# Fitting a helical minibinder to a streptococcal DUF1642 protein

How does a small helical protein grip a surface that is both greasy and charged? The target here, a DUF1642 domain-containing protein from Streptococcus, mixes hydrophobic side chains with lysines, glutamates and exposed loop backbone. A binder has to cover the nonpolar parts without stranding the polar ones.

Target sequence: MNKQEAIKRIEAMSFRDKTFKEIKAGVAKIISQIDQPQKVEVPAFIDSYIRYAKAEGMSLFIAMDNAQNKESEWIIKNEDIFTRAWLFGYQVEKERLYTVEVPSITDGMNMLHHSDNDWYFDEDINNSTSGDSRYHTKFDIEQAGFGWVFDCSGVKIVEVE

Starting binder, 82 residues: SEELEEVDDKYDEKMDELNERADKDPAKVLDELMEVAKEFNKDMEKLKKKGVDEEAIEYDMLLFNIIKEIFSRFLQNKIAQQ

Backbone model:
């Protein structure tokens, strides 16, 4: 049974003449029959919103209606994912990391690195003894003044898997 | 754990009490459901801080949340029939 079919079965359940314990047993049975139990992924800002809305006791409908700005835009575009995350749990998307290379530099010192607040070009290898890394978030690249690399044909950007 | 079972029993009773009143006053029961859910989440977070049965706590929170959504819709349908 897929998660959409599980939602339909859960939605068809009635509280009439049933104790909460009986309803819990029915829901637990439906959940146990889901063929793909892997949790959906949501961005960190959606994780923050879900936690806030649940802490406020909101229903799914109210949480969707209450959302504003970036949260509302994401939820409208990703309603199925949000519903599955809200009902069945979720994982937070891994932060995307990038390498930044300038291929025209032929001496092997062509990868963008950082260590704390220092940015420099170095080899295609991390120096773990200094806290050095060639893996960067898009946010960190932009905050450092290197946002132009994403629109520059002379720069090779590779997302790290 | 006995602490998790005590919380579960507490909220089973609260939800049964709400369901008993659902036909007469669904709008008020819906408002009370939101407060019960808020209290439930607080009690479960306290149990998490004790560091015992965390996987079981997460599962019970999942079940409660799903049933809260079903009950909310049931109440909203009853309100719409008035």
């Amino acid at each position: 049974m897929n998660k959409q079919e599980a939602i339909k079965r859960i939605e068809a359940m009635s509280f009439r003449d049933k104790t909460f314990k009986e309803i819990k047993a029915g829901v637990a049975k439906i959940i146990s029959q889901i063929d793909q139990p892997q949790k959906v992924e949501v961005p960190a800002f959606i994780d923050s919103y879900i936690r806030y809305a649940k802490a406020e006791g909101m229903s799914l409908f109210i949480a969707m209606d209450n959302a504003q700005n970036k949260e509302s835009e994401w939820i409208i575009k990703n309603e199925d994912i949000f519903t599955r995350a809200w009902l069945f749990g979720y994982q937070v998307e891994k932060e995307r990391l990038y390498t930044v290379e300038v291929p025209s530099i032929t001496d092997g010192m062509n990868m963008l690195h950082h260590s704390d607040n220092d940015w420099y070009f170095d080899e295609d290898i991390n120096n773990s003894t200094s806290g050095d890394s060639r893996y960067h978030t898009k946010f960190d690249i932009e905050q450092a003044g290197f946002g132009w690399v994403f629109d520059c044909s002379g720069v090779k950007i590779v997302e790290v898997e | 754990s006995e602490e998790l079972e005590e919380v579960d029993d507490k909220y089973d009773e609260k939800m049964d009490e709400l369901n008993e009143r659902a036909d007469k006053d669904p709008a008020k029961v819906l408002d009370e459901l939101m407060e019960v859910a808020k209290e439930f989440n607080k009690d479960m977070e306290k149990l998490k801080k004790k560091g015992v049965d965390e996987e079981a706590i997460e599962y019970d929170m999942l079940l409660f949340n799903i049933i809260k959504e079903i009950f909310s819709r049931f109440l909203q349908n009853k309100i719409a029939q008035q």

All structures and binding changes here come from computer prediction, with nothing measured at the bench. Each round alters the binder and is compared with the current lead, initially the starting design.

## Round 1: Ile70→Val

Ile70, on the binder's third helix, rests against the target's Ile10 and Phe15. Shortening it leaves predicted binding about the same, so the lead stands. Valine reaches both partners and also Glu11, suggesting that a smaller branched hydrocarbon suffices.

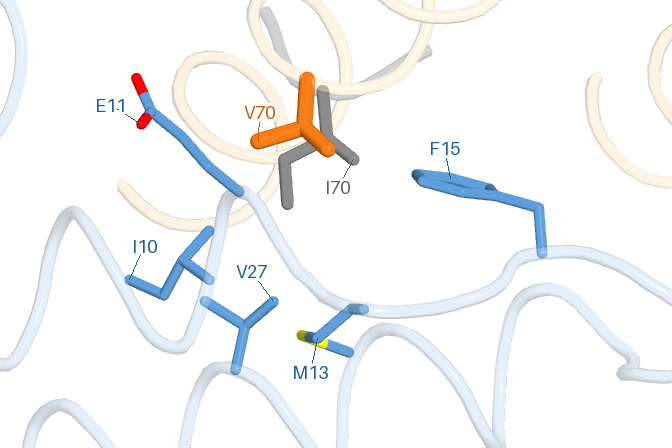
Ile70→Val near Ile10, Glu11 and Phe15, with the old side chain gray, the new one orange and target residues blue. Each close-up shows one of several predicted models, with close polar atoms joined by dashes; the description keeps to bonds found in a majority of the models.

## Round 2: Glu69→Asp

Glu69, also on helix 3, touches the target's Ser59, Leu60, Trp86 and Leu87, hydrogen bonding to Trp86 and the Leu60 backbone. Aspartate is predicted to weaken binding and is dropped. Those hydrogen bonds survive, but the Leu87 contact goes, and binder residues Asn65 and Ile66 lose contacts too. The shorter acid may keep its bonds only by disturbing its neighbors' fit.

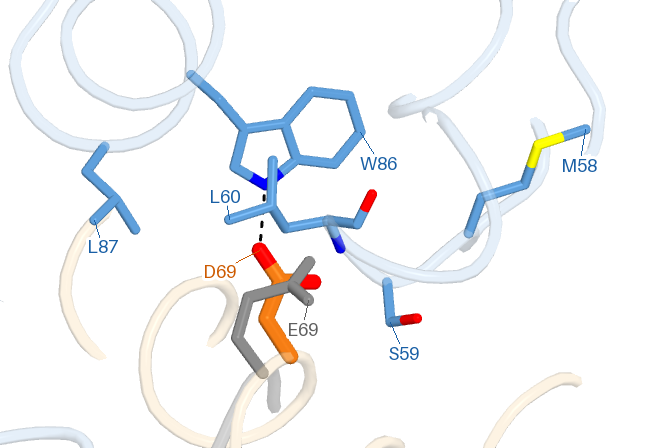
Glu69→Asp among the target's Ser59, Leu60, Trp86 and Leu87.

## Round 3: Met15→Phe

The binder's Met15, on helix 1, leans on the target's Phe20. With phenylalanine, predicted binding holds steady, and methionine stays. The ring meets both Phe20 and the target's Phe15, but the extra contact brings no evident gain.

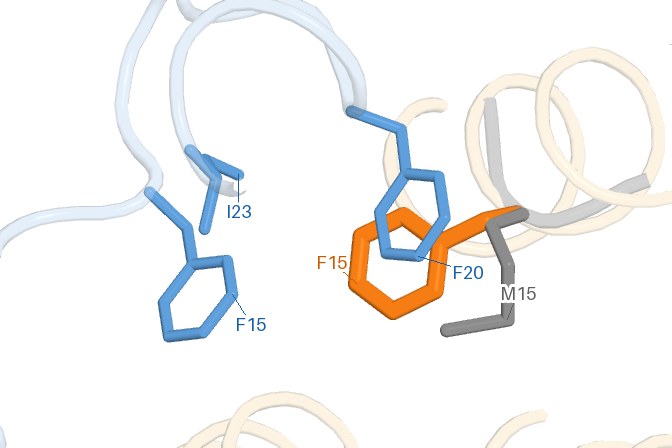
Met15→Phe beside the target's Phe15, Phe20 and Ile23.

## Round 4: Asn65→Trp

Asn65, on helix 3, hydrogen bonds to the backbone of the target's Trp86. This substitution is predicted to weaken binding, so it is discarded. Tryptophan finds no stable partner, the binder shifts, and Ile66 loses touch with the target's Ile10 and Ile31. The bulky ring probably cannot fit where the small amide does.

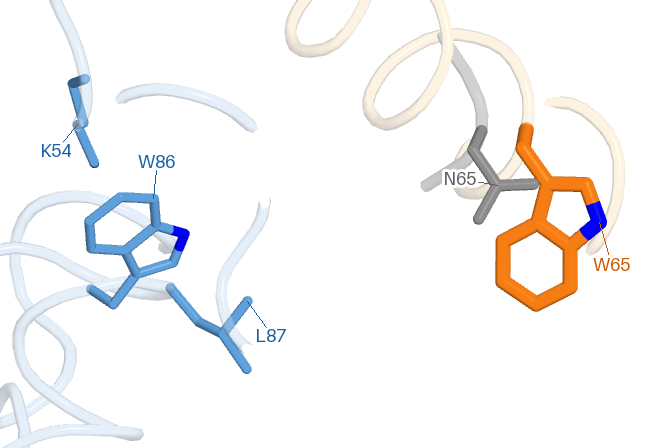
Asn65→Trp near the target's Lys54, Trp86 and Leu87.

## Round 5: Asn19→His

Asn19, on helix 1, touches the target's Phe15 and hydrogen bonds to its backbone. Histidine makes no appreciable difference to predicted binding, and the lead is unchanged. It preserves these interactions and adds a bond to the backbone of the target's Lys18, which apparently counts for little.

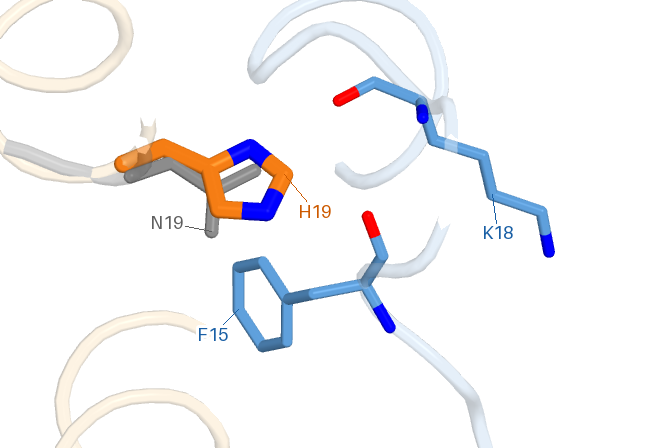
Asn19→His beside the target's Phe15 and Lys18.

## Round 6: Ile66→Gln

Ile66, on helix 3, nestles among the target's Ile10, Val27, Ile31, Leu87 and Phe88. Glutamine is predicted to weaken binding sharply and is rejected. The variant yields no reliable bound arrangement, so its contacts are unknown. The likely problem is burying a polar amide among side chains that offer it no hydrogen bonds.

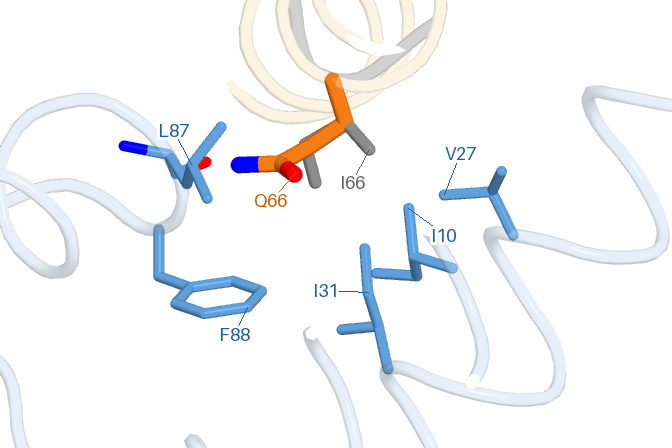
Ile66→Gln overlaid on the earlier design's pose, amid the target's Ile10, Val27, Ile31, Leu87 and Phe88.

## Round 7: Lys38→Phe

Lys38, on helix 2, forms a salt bridge with the target's Glu56. The swap is predicted to weaken binding, and lysine remains. Phenylalanine still touches Glu56 but cannot pair with its charge, which plausibly explains the decline. The binder's Ile66 also slips away from the target's Ile31.

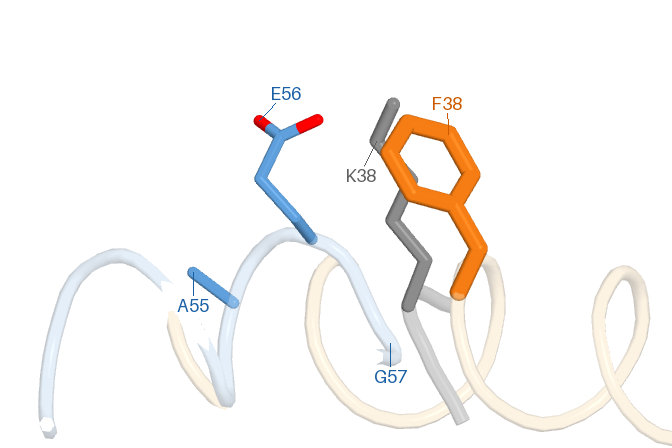
Lys38→Phe next to the target's Ala55, Glu56 and Gly57.

## Round 8: Arg73→Gln

Arg73, on helix 3, lies against the target's Glu11 in another salt bridge. Predicted binding is essentially unaffected by glutamine, which is not adopted. It makes no lasting target contact, so this charge pair seems dispensable, perhaps because water competes well for both partners.

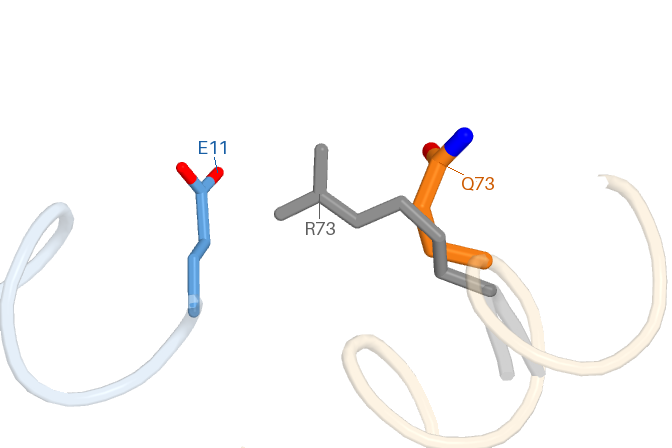
Arg73→Gln opposite the target's Glu11.

## Round 9: Lys68→Tyr

From helix 3, Lys68 hydrogen bonds to the backbone of the target's Met58. Tyrosine is predicted neither to strengthen nor to weaken binding, so the starting design still leads. It lies along Met58 and Ser59 and bonds to the backbone of Gly57 and Ser59, apparently an even trade.

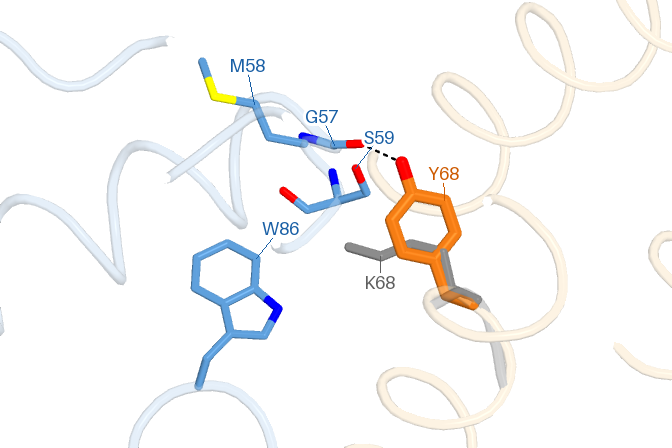
Lys68→Tyr along the target's Gly57, Met58 and Ser59.

## Round 10: Asn41→Trp and Asp60→Glu

Asn41, on helix 2, hydrogen bonds to the backbone of the target's Lys54, while Asp60, on helix 3, has no consistent partner. Together the substitutions are predicted to strengthen binding greatly, and this variant becomes the current lead.

Trp41 gives up the hydrogen bond and lies against the target's Lys54 and Ala55, where its broad ring may shelter nonpolar surface. Glu60, a carbon longer than aspartate, reaches the target's Lys24 to form a salt bridge. Neither is tested alone, so the credit cannot be divided.

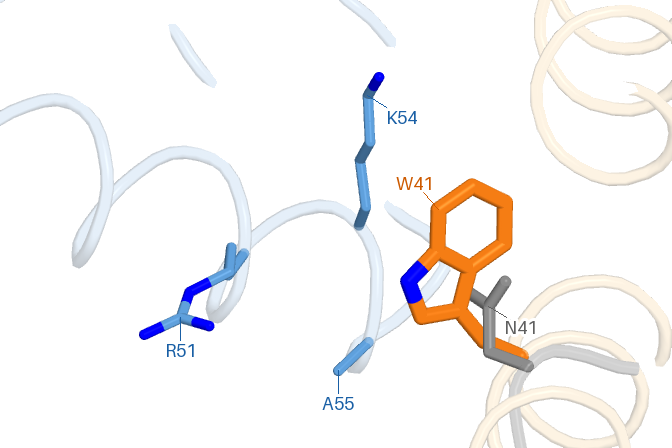
Asn41→Trp beside the target's Arg51, Lys54 and Ala55.

## Round 11: Ser72→His

Ser72, on helix 3, makes no persistent contact with the target. Histidine here is predicted to strengthen binding and joins the current lead. Its ring touches the target's Ser59 and hydrogen bonds to it, probably spanning a gap too wide for serine.

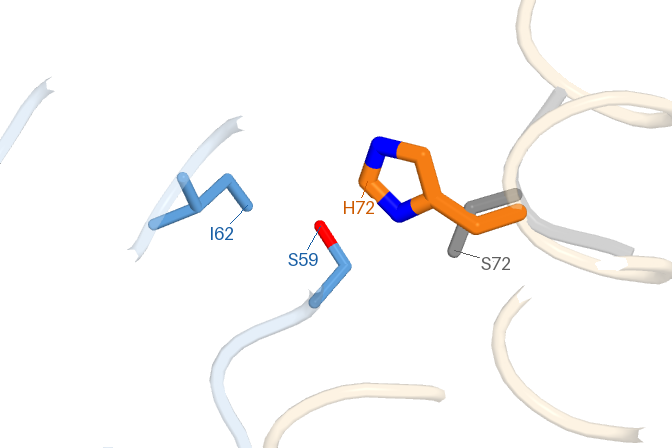
Ser72→His near the target's Ser59 and Ile62.

## Round 12: Phe64→Leu

Phe64, on helix 3, meets the ring of the target's Phe20. The prediction for leucine is weaker binding, so phenylalanine stays. Leucine still touches Phe20, but the binder's Asp16 and Leu62 lose contact with the target's Thr19 and Ile31, respectively. The larger, flat ring may seat the binder more snugly.

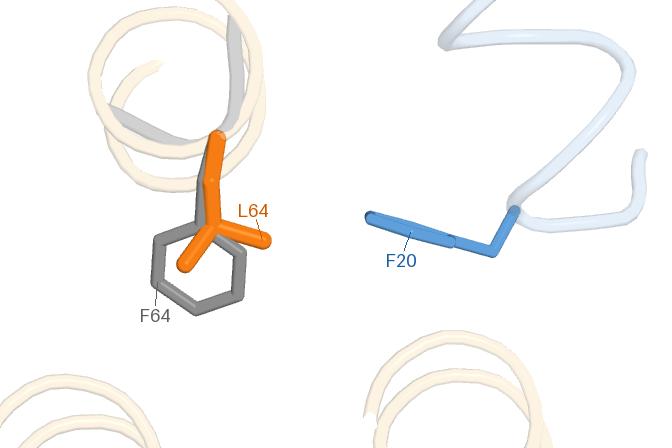
Phe64→Leu against the target's Phe20.

## Round 13: Asn19→Ile

In the current lead, Asn19 touches the target's Phe15 and hydrogen bonds to the backbone of both Phe15 and Lys18. Isoleucine leaves predicted binding much as it was and is not carried forward. It exchanges those bonds for nonpolar contact with the target's Phe15 and Phe20. Taken with the histidine result, this suggests a position tolerant of varied chemistry.

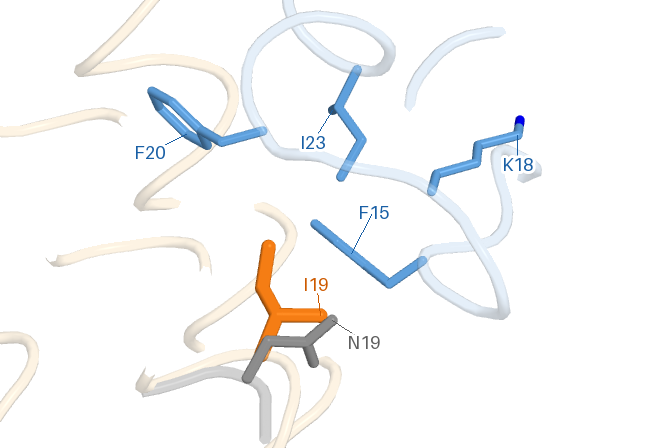
Asn19→Ile among the target's Phe15, Lys18, Phe20 and Ile23.

## Round 14: Leu63→Phe

Leu63, on helix 3, fits against Lys24, Val27 and Ala28 of a target helix. Phenylalanine is predicted to weaken binding severely and is set aside. The ring keeps Ala28 and reaches Ile31 but leaves Lys24 and Val27, and the binder's His72 loses its bond to Ser59. The ring is probably too bulky for this spot, unsettling helix 3.

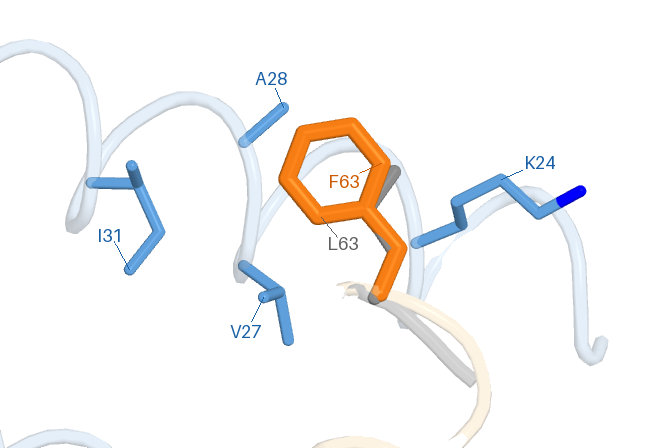
Leu63→Phe facing the target's Lys24, Val27, Ala28 and Ile31.

## Round 15: Asp12→Ser

Asp12, on helix 1, touches the target's Phe20 and forms a salt bridge with Lys24. Serine is predicted to strengthen binding and is kept. It contacts Phe20 and Lys21, while the binder's Asp8 takes up the pairing with Lys24. A small neutral residue may sit more comfortably beside Phe20 when other acids can satisfy the lysine.

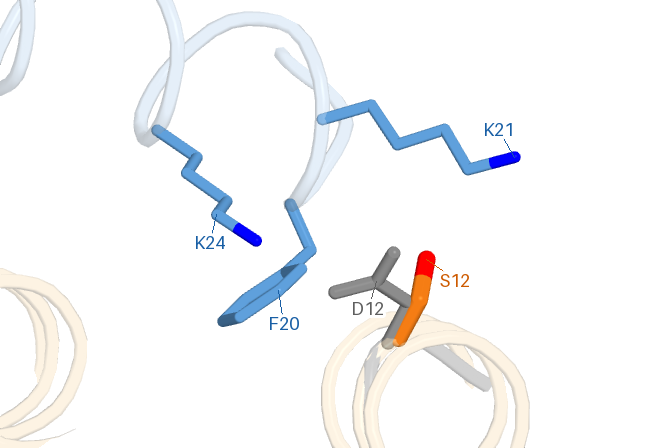
Asp12→Ser near the target's Phe20, Lys21 and Lys24.

## What this target wants

The best design carries Asp12→Ser, Asn41→Trp, Asp60→Glu and Ser72→His. Its interface is modelled with confidence, and it is predicted to bind far more strongly than the starting design.

Final sequence: SEELEEVDDKYSEKMDELNERADKDPAKVLDELMEVAKEFWKDMEKLKKKGVDEEAIEYEMLLFNIIKEIFHRFLQNKIAQQ

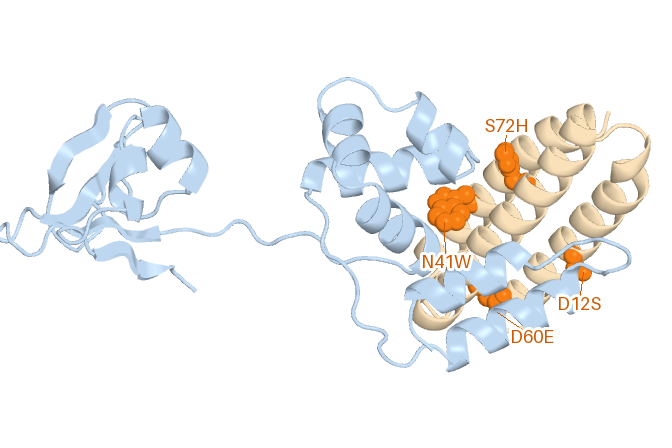
The final complex, with the target pale blue, the binder pale orange and side chains that differ from the start as orange spheres.

The predictions favor a closely fitted hydrophobic core on binder helix 3: isoleucine at 66 in the nonpolar pocket, leucine at 63 against the target helix, and an aromatic ring at 64 against the target's Phe20.

Around that core, they favor a small amide at 65, full-length glutamate at 69, lysine at 38 opposite the target's Glu56, histidine at 72 and serine at 12. Tryptophan at 41 and glutamate at 60 are supported as a pair. Binder positions 15, 19, 68, 70 and 73 tolerate the alternatives tried.

The changes to avoid, by these predictions, are above all a polar side chain at 66 or extra bulk at 63, followed by a large ring at 65 or 38 and a smaller side chain at 64 or 69.